Client: The site is a helical surface of a peptidase S74 domain-containing protein from Rhodobacterales, where leucines and phenylalanines lie among acids and lysines. How does a nanobody cover the greasy parts while accommodating both kinds of charge?

The target sequence: MASTIKMRRSAVPGKVPTTSQLELGELAVNTHDGKMFFKRNVSGTETIVDATPPPLSSQDVFNRVKGLDGAGSGLDADLLDGKQGADFAQLSGATFSGVVTAPNFVSSSDVRLKSDIAEITDALEKVKRLTGATFLMNDRAGRQMGLIAQDVEAVAPEAVFEVDDLLRVAYGSLVGLLVEAIKELSSEFEKFKEDAR

The starting nanobody: QVQLVESGGGLVQAGGSLRLSCAASGYTSDILMIGWYRQAPGKERELVAGIIVDINAIYYADSVKGRFTISRDNAKNTVYLQMNSLKPEDTAVYYCAAKLLSDLSRIYWGQGTQVTVSS

This is the structural model for those sequences.
Amino acid sequence: MASTIKMRRSAVPGKVPTTSQLELGELAVNTHDGKMFFKRNVSGTETIVDATPPPLSSQDVFNRVKGLDGAGSGLDADLLDGKQGADFAQLSGATFSGVVTAPNFVSSSDVRLKSDIAEITDALEKVKRLTGATFLMNDRAGRQMGLIAQDVEAVAPEAVFEVDDLLRVAYGSLVGLLVEAIKELSSEFEKFKEDAR
Amino acid sequence: QVQLVESGGGLVQAGGSLRLSCAASGYTSDILMIGWYRQAPGKERELVAGIIVDINAIYYADSVKGRFTISRDNAKNTVYLQMNSLKPEDTAVYYCAAKLLSDLSRIYWGQGTQVTVSS
């Protein structure tokens, strides 16, 4: 057996009940306008209240979402311009498949960031084991110039890194080796000029 | 180790020419620097001309610039000293000398060859 609850109703557009037409706790509906009403009494003053929930506009929804947006909100974008977050270079590091150009590259090198500092020894011998070469890269056009990573590893392992089973050379690090090699060559030539004995 | 053998010395009149040769054998690929020293009677030995092998950097003593030319034949492992416009002051024993990369503290010497320039 089903029970039916019947509220006061009107289908007349714009019609609102009066305070004499409703009891406290009684609800009224306008079935044309989709609105509901109740009578409120505050300190003896009776009024009819429109209890209909206001619809949320797209602007209202946007404003509410925007108001909670921020670090730690849990709101997260899936894509940026059609790309996942992993497609962007992170400040913590990135591997680029293409050429990177800039007016300059500046490295941190302050002595306060370093410990266990040792001078490079036998630098002239080490440099003589390297071969400056030109070559074609298997995966790109155009003749390139440089060093073979395996040769560099044999004399300057600090300048060689393995990524994805391939060796890579930090060419900028070799400046320290070259500085010491030039100093050794200069010193040995001055000794050769002086050592007549 | 490397061995150095000089040749080409002798007696020549002032204004004349001689060509000295230094044949190198042994670990010749290890030679960093090679050149010619001379020692006149009662004087200290002096470097006359030298080459840093891999870069062909050449040195001449001021006393021989423009008159002497050092050269090298890599295929024969031989270093030459062409001495032109010789003077009595050039009279000395001429030594080939080399410094090896593997032992920078040592100079390897040839036996020397006498050059005498008569007036």

Consultant: We can take it edit by edit, numbering each chain sequentially rather than by an antibody scheme. Every structure and outcome here is a computed prediction, not a laboratory measurement.

Client: Is it correct that the nanobody's Met33→Asn mutant, in CDR1, outperforms the starting design?

Consultant: No, it is predicted to underperform badly. Met33 lies against the target's Glu188, Phe189 and Phe192, while the mutant has no reliable pose. This particular design may depend on methionine's long, flexible side chain.

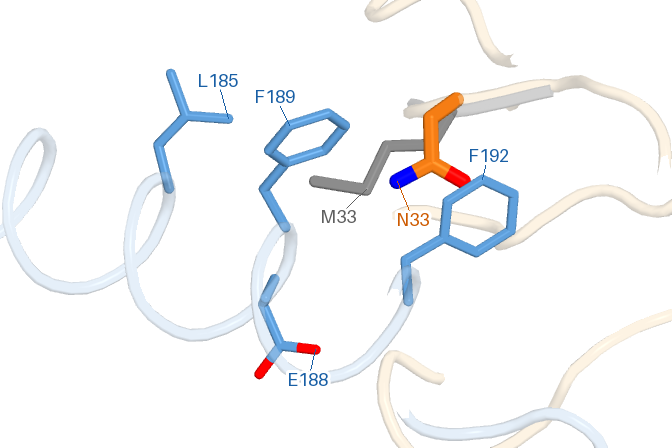
Met33→Asn overlaid on the earlier pose, with the old side chain gray, the new one orange, and target Leu185, Glu188, Phe189 and Phe192 blue. Here and below, any dashes link polar atoms that lie close in one sampled model; the text counts only contacts that most of the models share.

Client: Does Leu101→Tyr, in CDR3, make a better binder?

Consultant: Yes, in the prediction, and it becomes the running best. Leucine touches the target's Leu124, Glu125 and Lys128; tyrosine touches Leu124 and Lys128. Its broad ring may better cover the leucine and the lysine's hydrocarbon stem.

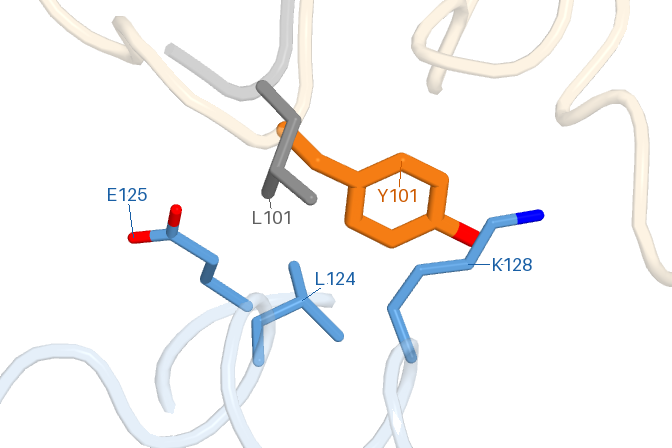
Leu101→Tyr beside target Leu124, Glu125 and Lys128.

Client: Does the CDR3 mutant Ile107→Lys retain less affinity than the running best?

Consultant: No, it is predicted to hold more, so the edit stays. Isoleucine rests on the target's Asp195. Lysine lies along Phe192 and hydrogen-bonds to Asp195's backbone, while the binder's Trp109 gains contact with target Arg197. A greasy stem with a polar tip seems to suit this mixed patch.

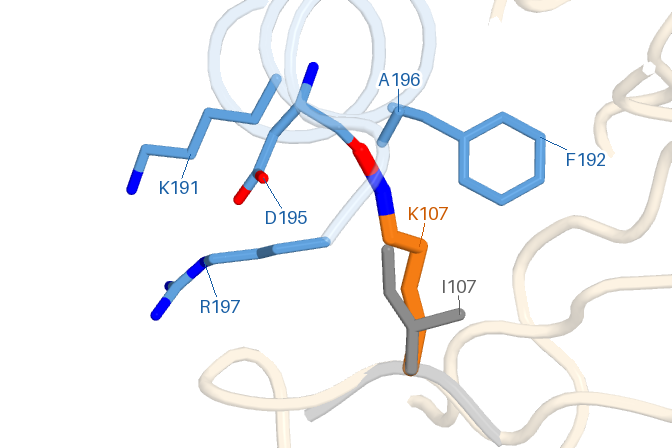
Ile107→Lys among target Lys191, Phe192, Asp195, Ala196 and Arg197.

Client: Does Tyr101→Glu outperform the running best?

Consultant: No, it is predicted to fall far behind. The ring's packing on target Leu124 and Lys128 gives way to no dependable pose. Glutamate could pair with the lysine, but probably covers the leucine poorly and repels nearby Glu125.

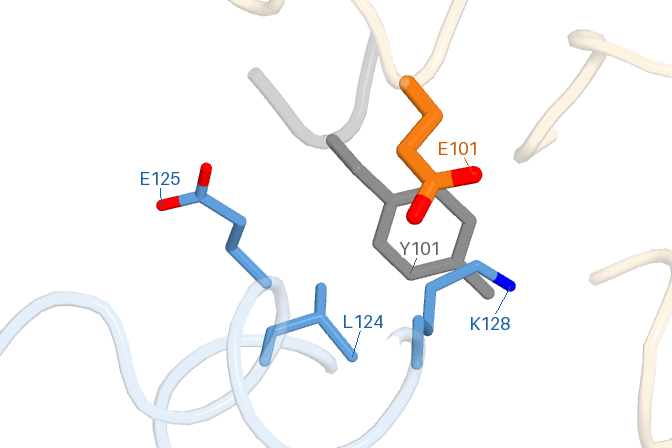
Tyr101→Glu near target Leu124, Glu125 and Lys128.

Client: Does Tyr59→Trp, in CDR2, improve binding?

Consultant: No, the prediction is about the same, so tyrosine stays. Either ring sits against the target's Phe189 and Lys193. The binder's Lys99 gains contact with target Phe192, but the larger ring brings no evident advantage.

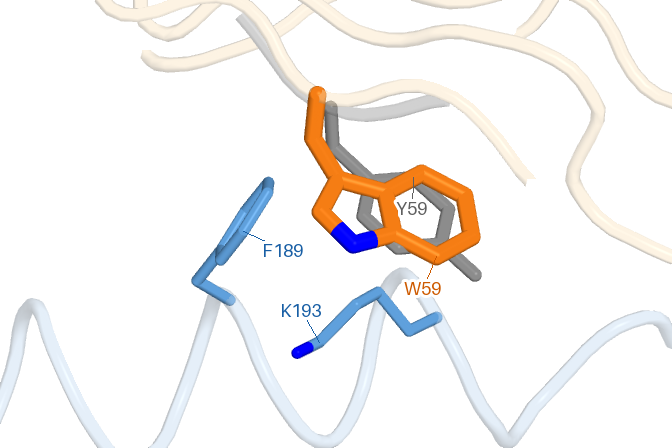
Tyr59→Trp against target Phe189 and Lys193.

Client: Does Leu104→Ser, in CDR3, retain less affinity?

Consultant: Yes, less is predicted. Leucine leans on the target's Glu188, which serine only grazes. The binder's Leu32 and Lys99 gain contacts with target Glu188 and Phe192 respectively, apparently without compensating. Even a glutamate has carbon atoms worth covering.

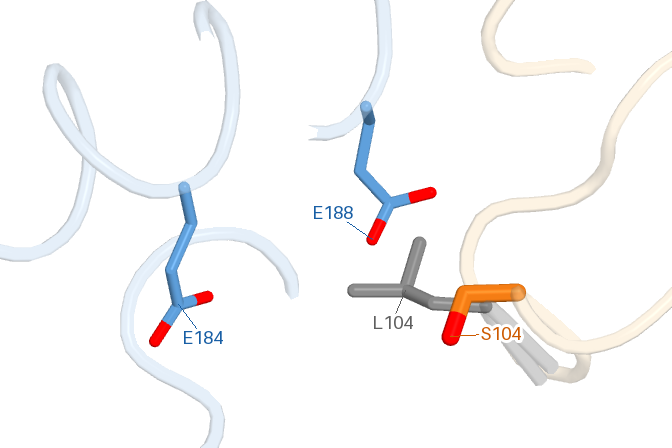
Leu104→Ser near target Glu184 and Glu188.

Client: Would you say Ile55→Lys, in CDR2, outperforms the running best?

Consultant: No, it is predicted to do far worse. Isoleucine only brushes the target's Leu185, yet the lysine mutant has no trustworthy pose. Charge may be unwelcome beside that leucine, though so faint a contact hardly explains the loss.

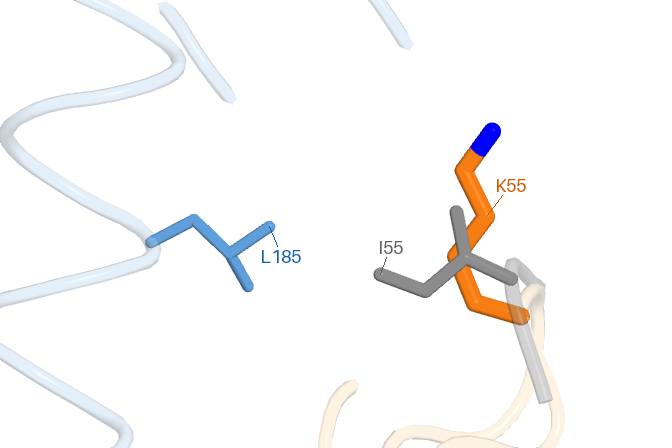
Ile55→Lys near target Leu185.

Client: Does Ser105→Leu, in CDR3, make a better binder?

Consultant: No, a worse one by prediction. Neither residue keeps steady contact with the target, but the binder's Lys107 loses its hydrogen bond to target Asp195's backbone. The leucine may disturb the loop indirectly.

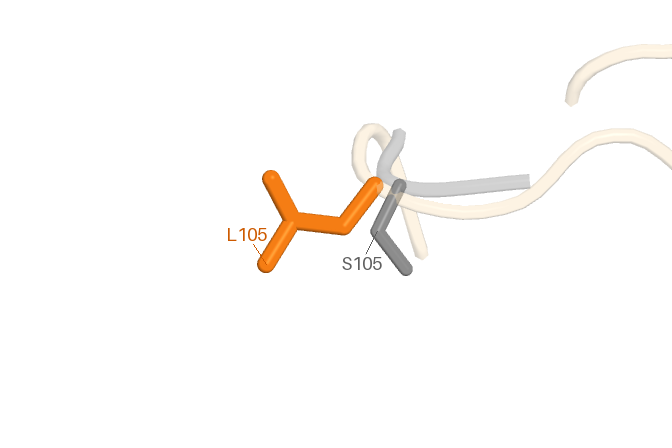
Ser105→Leu, with no target residue close enough to draw.

Client: Does Met33→Val retain less affinity than the running best?

Consultant: Yes, far less is expected. Valine keeps the target's Phe189 and Phe192 but gives up Glu188, which the binder's Leu32 picks up. Framework Arg45 also loses target Ala196. Valine's branched shape may fit poorly, so being hydrophobic seems insufficient here.

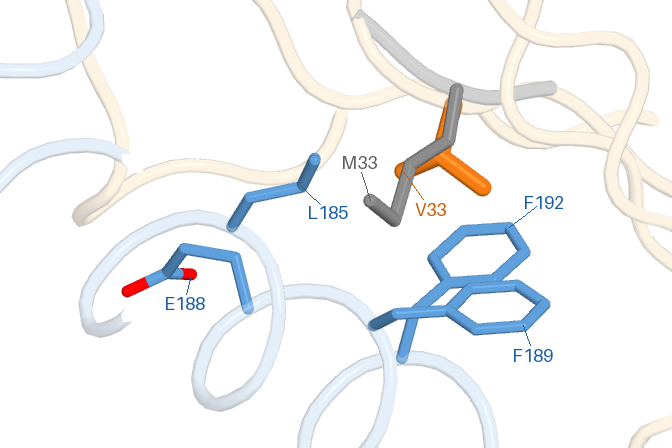
Met33→Val beside target Leu185, Glu188, Phe189 and Phe192.

Client: Is it correct that Ser105→Gln outperforms the running best?

Consultant: No, predicted performance is on par, and serine stays. Neither side chain engages the target consistently. Compared with leucine, a polar residue may simply be more comfortable away from the interface.

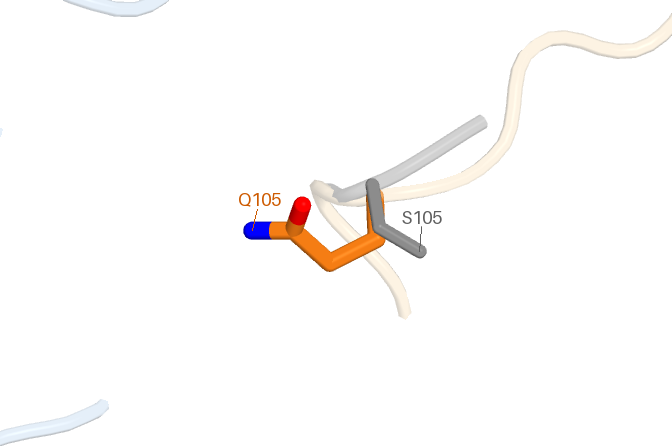
Ser105→Gln, with no target residue within drawing range.

Client: Does Tyr101→Ser improve the binder?

Consultant: No, it is predicted to be much worse. Serine keeps the target's Lys128 but loses Leu124, and the backbone of binder Ser29 loses a hydrogen bond to Lys128. New contacts from binder Leu32, Ala97 and Lys107 do not rescue it. Serine is probably too small to replace the ring.

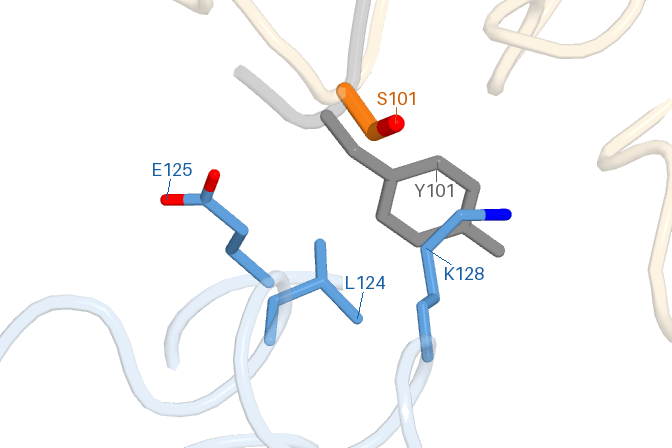
Tyr101→Ser beside target Leu124, Glu125 and Lys128.

Client: With Tyr101 and Lys107 now in place, does Met33→Asn retain less affinity?

Consultant: No, it is predicted to hold more, and becomes the running best. Of methionine's target partners, Glu188, Phe189 and Phe192, asparagine keeps only Phe192. The binder's Leu32 takes up Glu188. Framework Tyr37 leaves target Phe192 and Ala196, trading its hydrogen bond to Phe192's backbone for a hydrogen bond and packing with Asp195. The two earlier edits may support this rearrangement, though neither can be credited alone.

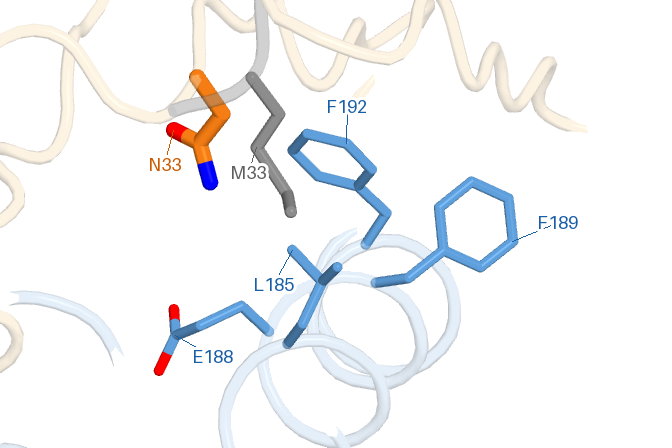
Met33→Asn near target Leu185, Glu188, Phe189 and Phe192.

Client: Does Leu32→Tyr, in CDR1, outperform that running best?

Consultant: No, it underperforms heavily in the prediction. Leucine fits against the target's Leu124 and Glu188, whereas tyrosine yields no settled pose. The ring may be too bulky for that space.

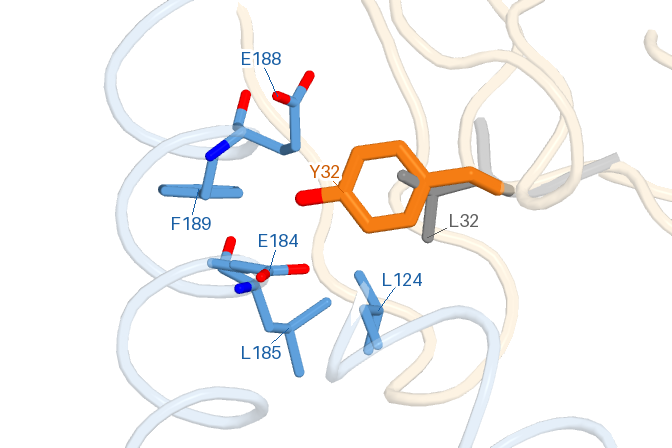
Leu32→Tyr overlaid on the earlier pose, among target Leu124, Leu185 and Glu188.

Client: Does Asp54→Asn, in CDR2, make a better binder?

Consultant: No, a far worse one is predicted. Aspartate forms a salt bridge with the target's Lys128, and the asparagine mutant cannot be placed reliably. The two are nearly the same size, which points to the lost charge.

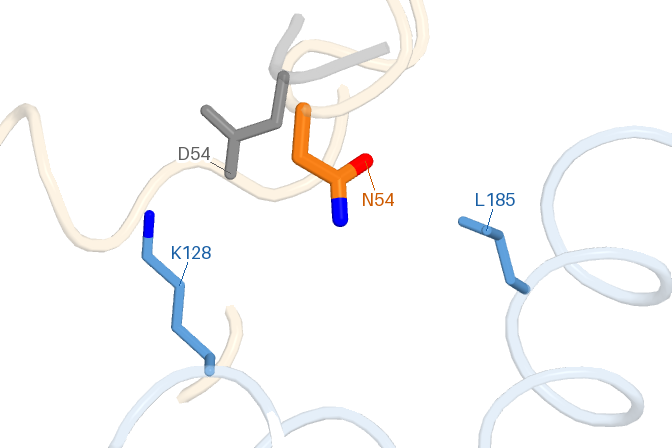
Asp54→Asn overlaid on the earlier pose, near target Lys128 and Leu185.

Client: Does Ser29→Lys, in CDR1, retain less affinity?

Consultant: No, predicted affinity is about the same, so serine remains. Both make only glancing contact with the target's Lys128. The added positive charge can presumably point into solvent.

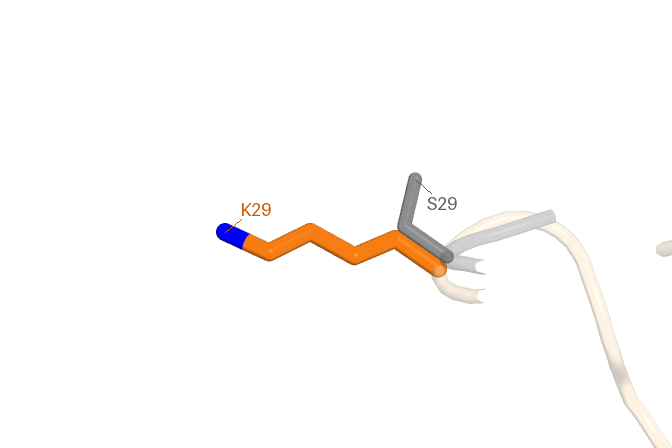
Ser29→Lys, with no target residue near enough to show.

Client: Does reverting with Tyr101→Leu outperform the running best?

Consultant: No, it is predicted to trail by a wide margin. Tyrosine now contacts the target's Leu124, Glu125 and Lys128, and leucine leaves no credible pose. The starting design accommodates leucine, so dependence on the ring may have grown with the later edits.

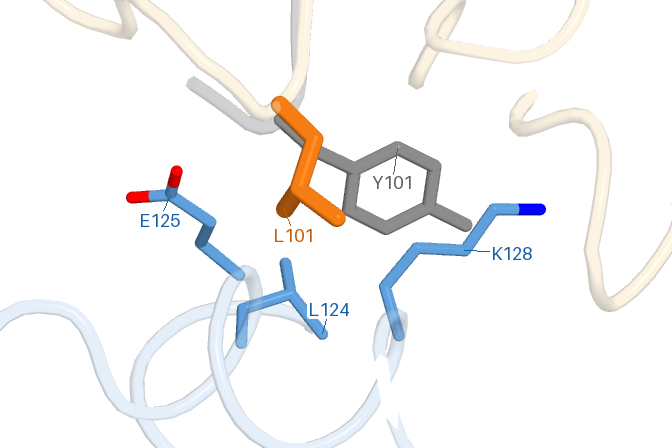
Tyr101→Leu overlaid on the earlier pose, beside target Leu124, Glu125 and Lys128.

Client: Does Leu32→Val improve binding?

Consultant: No, the prediction is far worse. Leucine spans the target's Leu124 and Glu188; with valine, the pose is uncertain. Valine may be too short, which, alongside the tyrosine result, suggests a narrow size requirement.

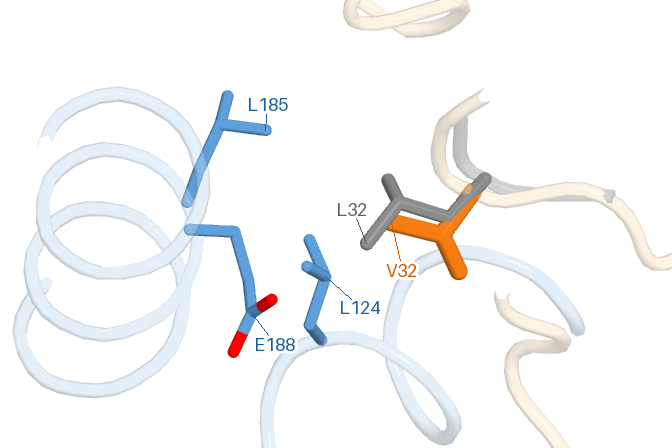
Leu32→Val overlaid on the earlier pose, near target Leu124, Leu185 and Glu188.

Client: Does Asn33→Asp retain less affinity than the running best?

Consultant: Yes, much less is predicted. Asparagine rests on the target's Phe192, while aspartate produces no convincing pose. A negative charge is probably costly against that ring and close to Glu188.

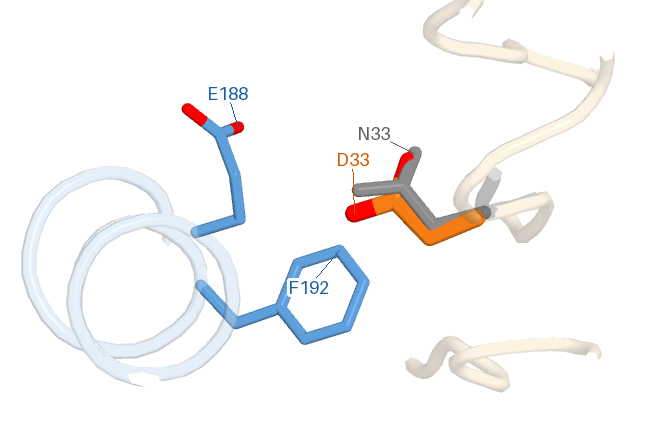
Asn33→Asp overlaid on the earlier pose, near target Glu188 and Phe192.

Client: Which design is best overall?

Consultant: The one carrying Leu101→Tyr, Ile107→Lys and Met33→Asn. It is predicted to bind far better than the start, with moderate confidence in its modelled interface.

Its sequence: QVQLVESGGGLVQAGGSLRLSCAASGYTSDILNIGWYRQAPGKERELVAGIIVDINAIYYADSVKGRFTISRDNAKNTVYLQMNSLKPEDTAVYYCAAKLYSDLSRKYWGQGTQVTVSS

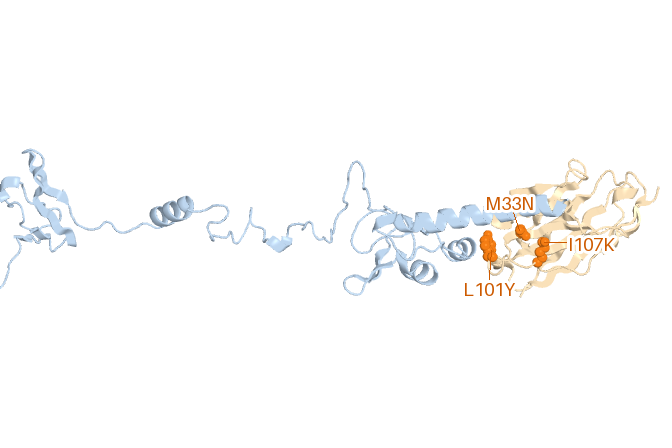
The whole final complex, target pale blue and binder pale orange, with side chains that differ from the start as orange spheres.

Client: What does this target want from a binder?

Consultant: Around the target's Leu124 and Lys128, the predictions favor a ring at binder position 101, leucine at 32 and a negative charge at 54. Target Glu188 takes packing from binder Leu32 and Leu104, plus a salt bridge from Lys99.

The binder's Leu47, Ile52, Ala57 and Tyr59 cover the hydrophobic patch of target Leu185, Phe189 and Phe192, with tryptophan also tolerated at 59. Target Asp195 ends up hydrogen-bonded to binder Tyr37 and salt-bridged to Lys107. Neutral asparagine is favored at binder position 33, but only in the design already carrying Tyr101 and Lys107.

On the binder, the predictions argue against acids at 33 or 101, valine at 33, lysine at 55, leucine at 105 and neutralizing 54. They also disfavor shrinking 101 or 104, or resizing 32 in either direction.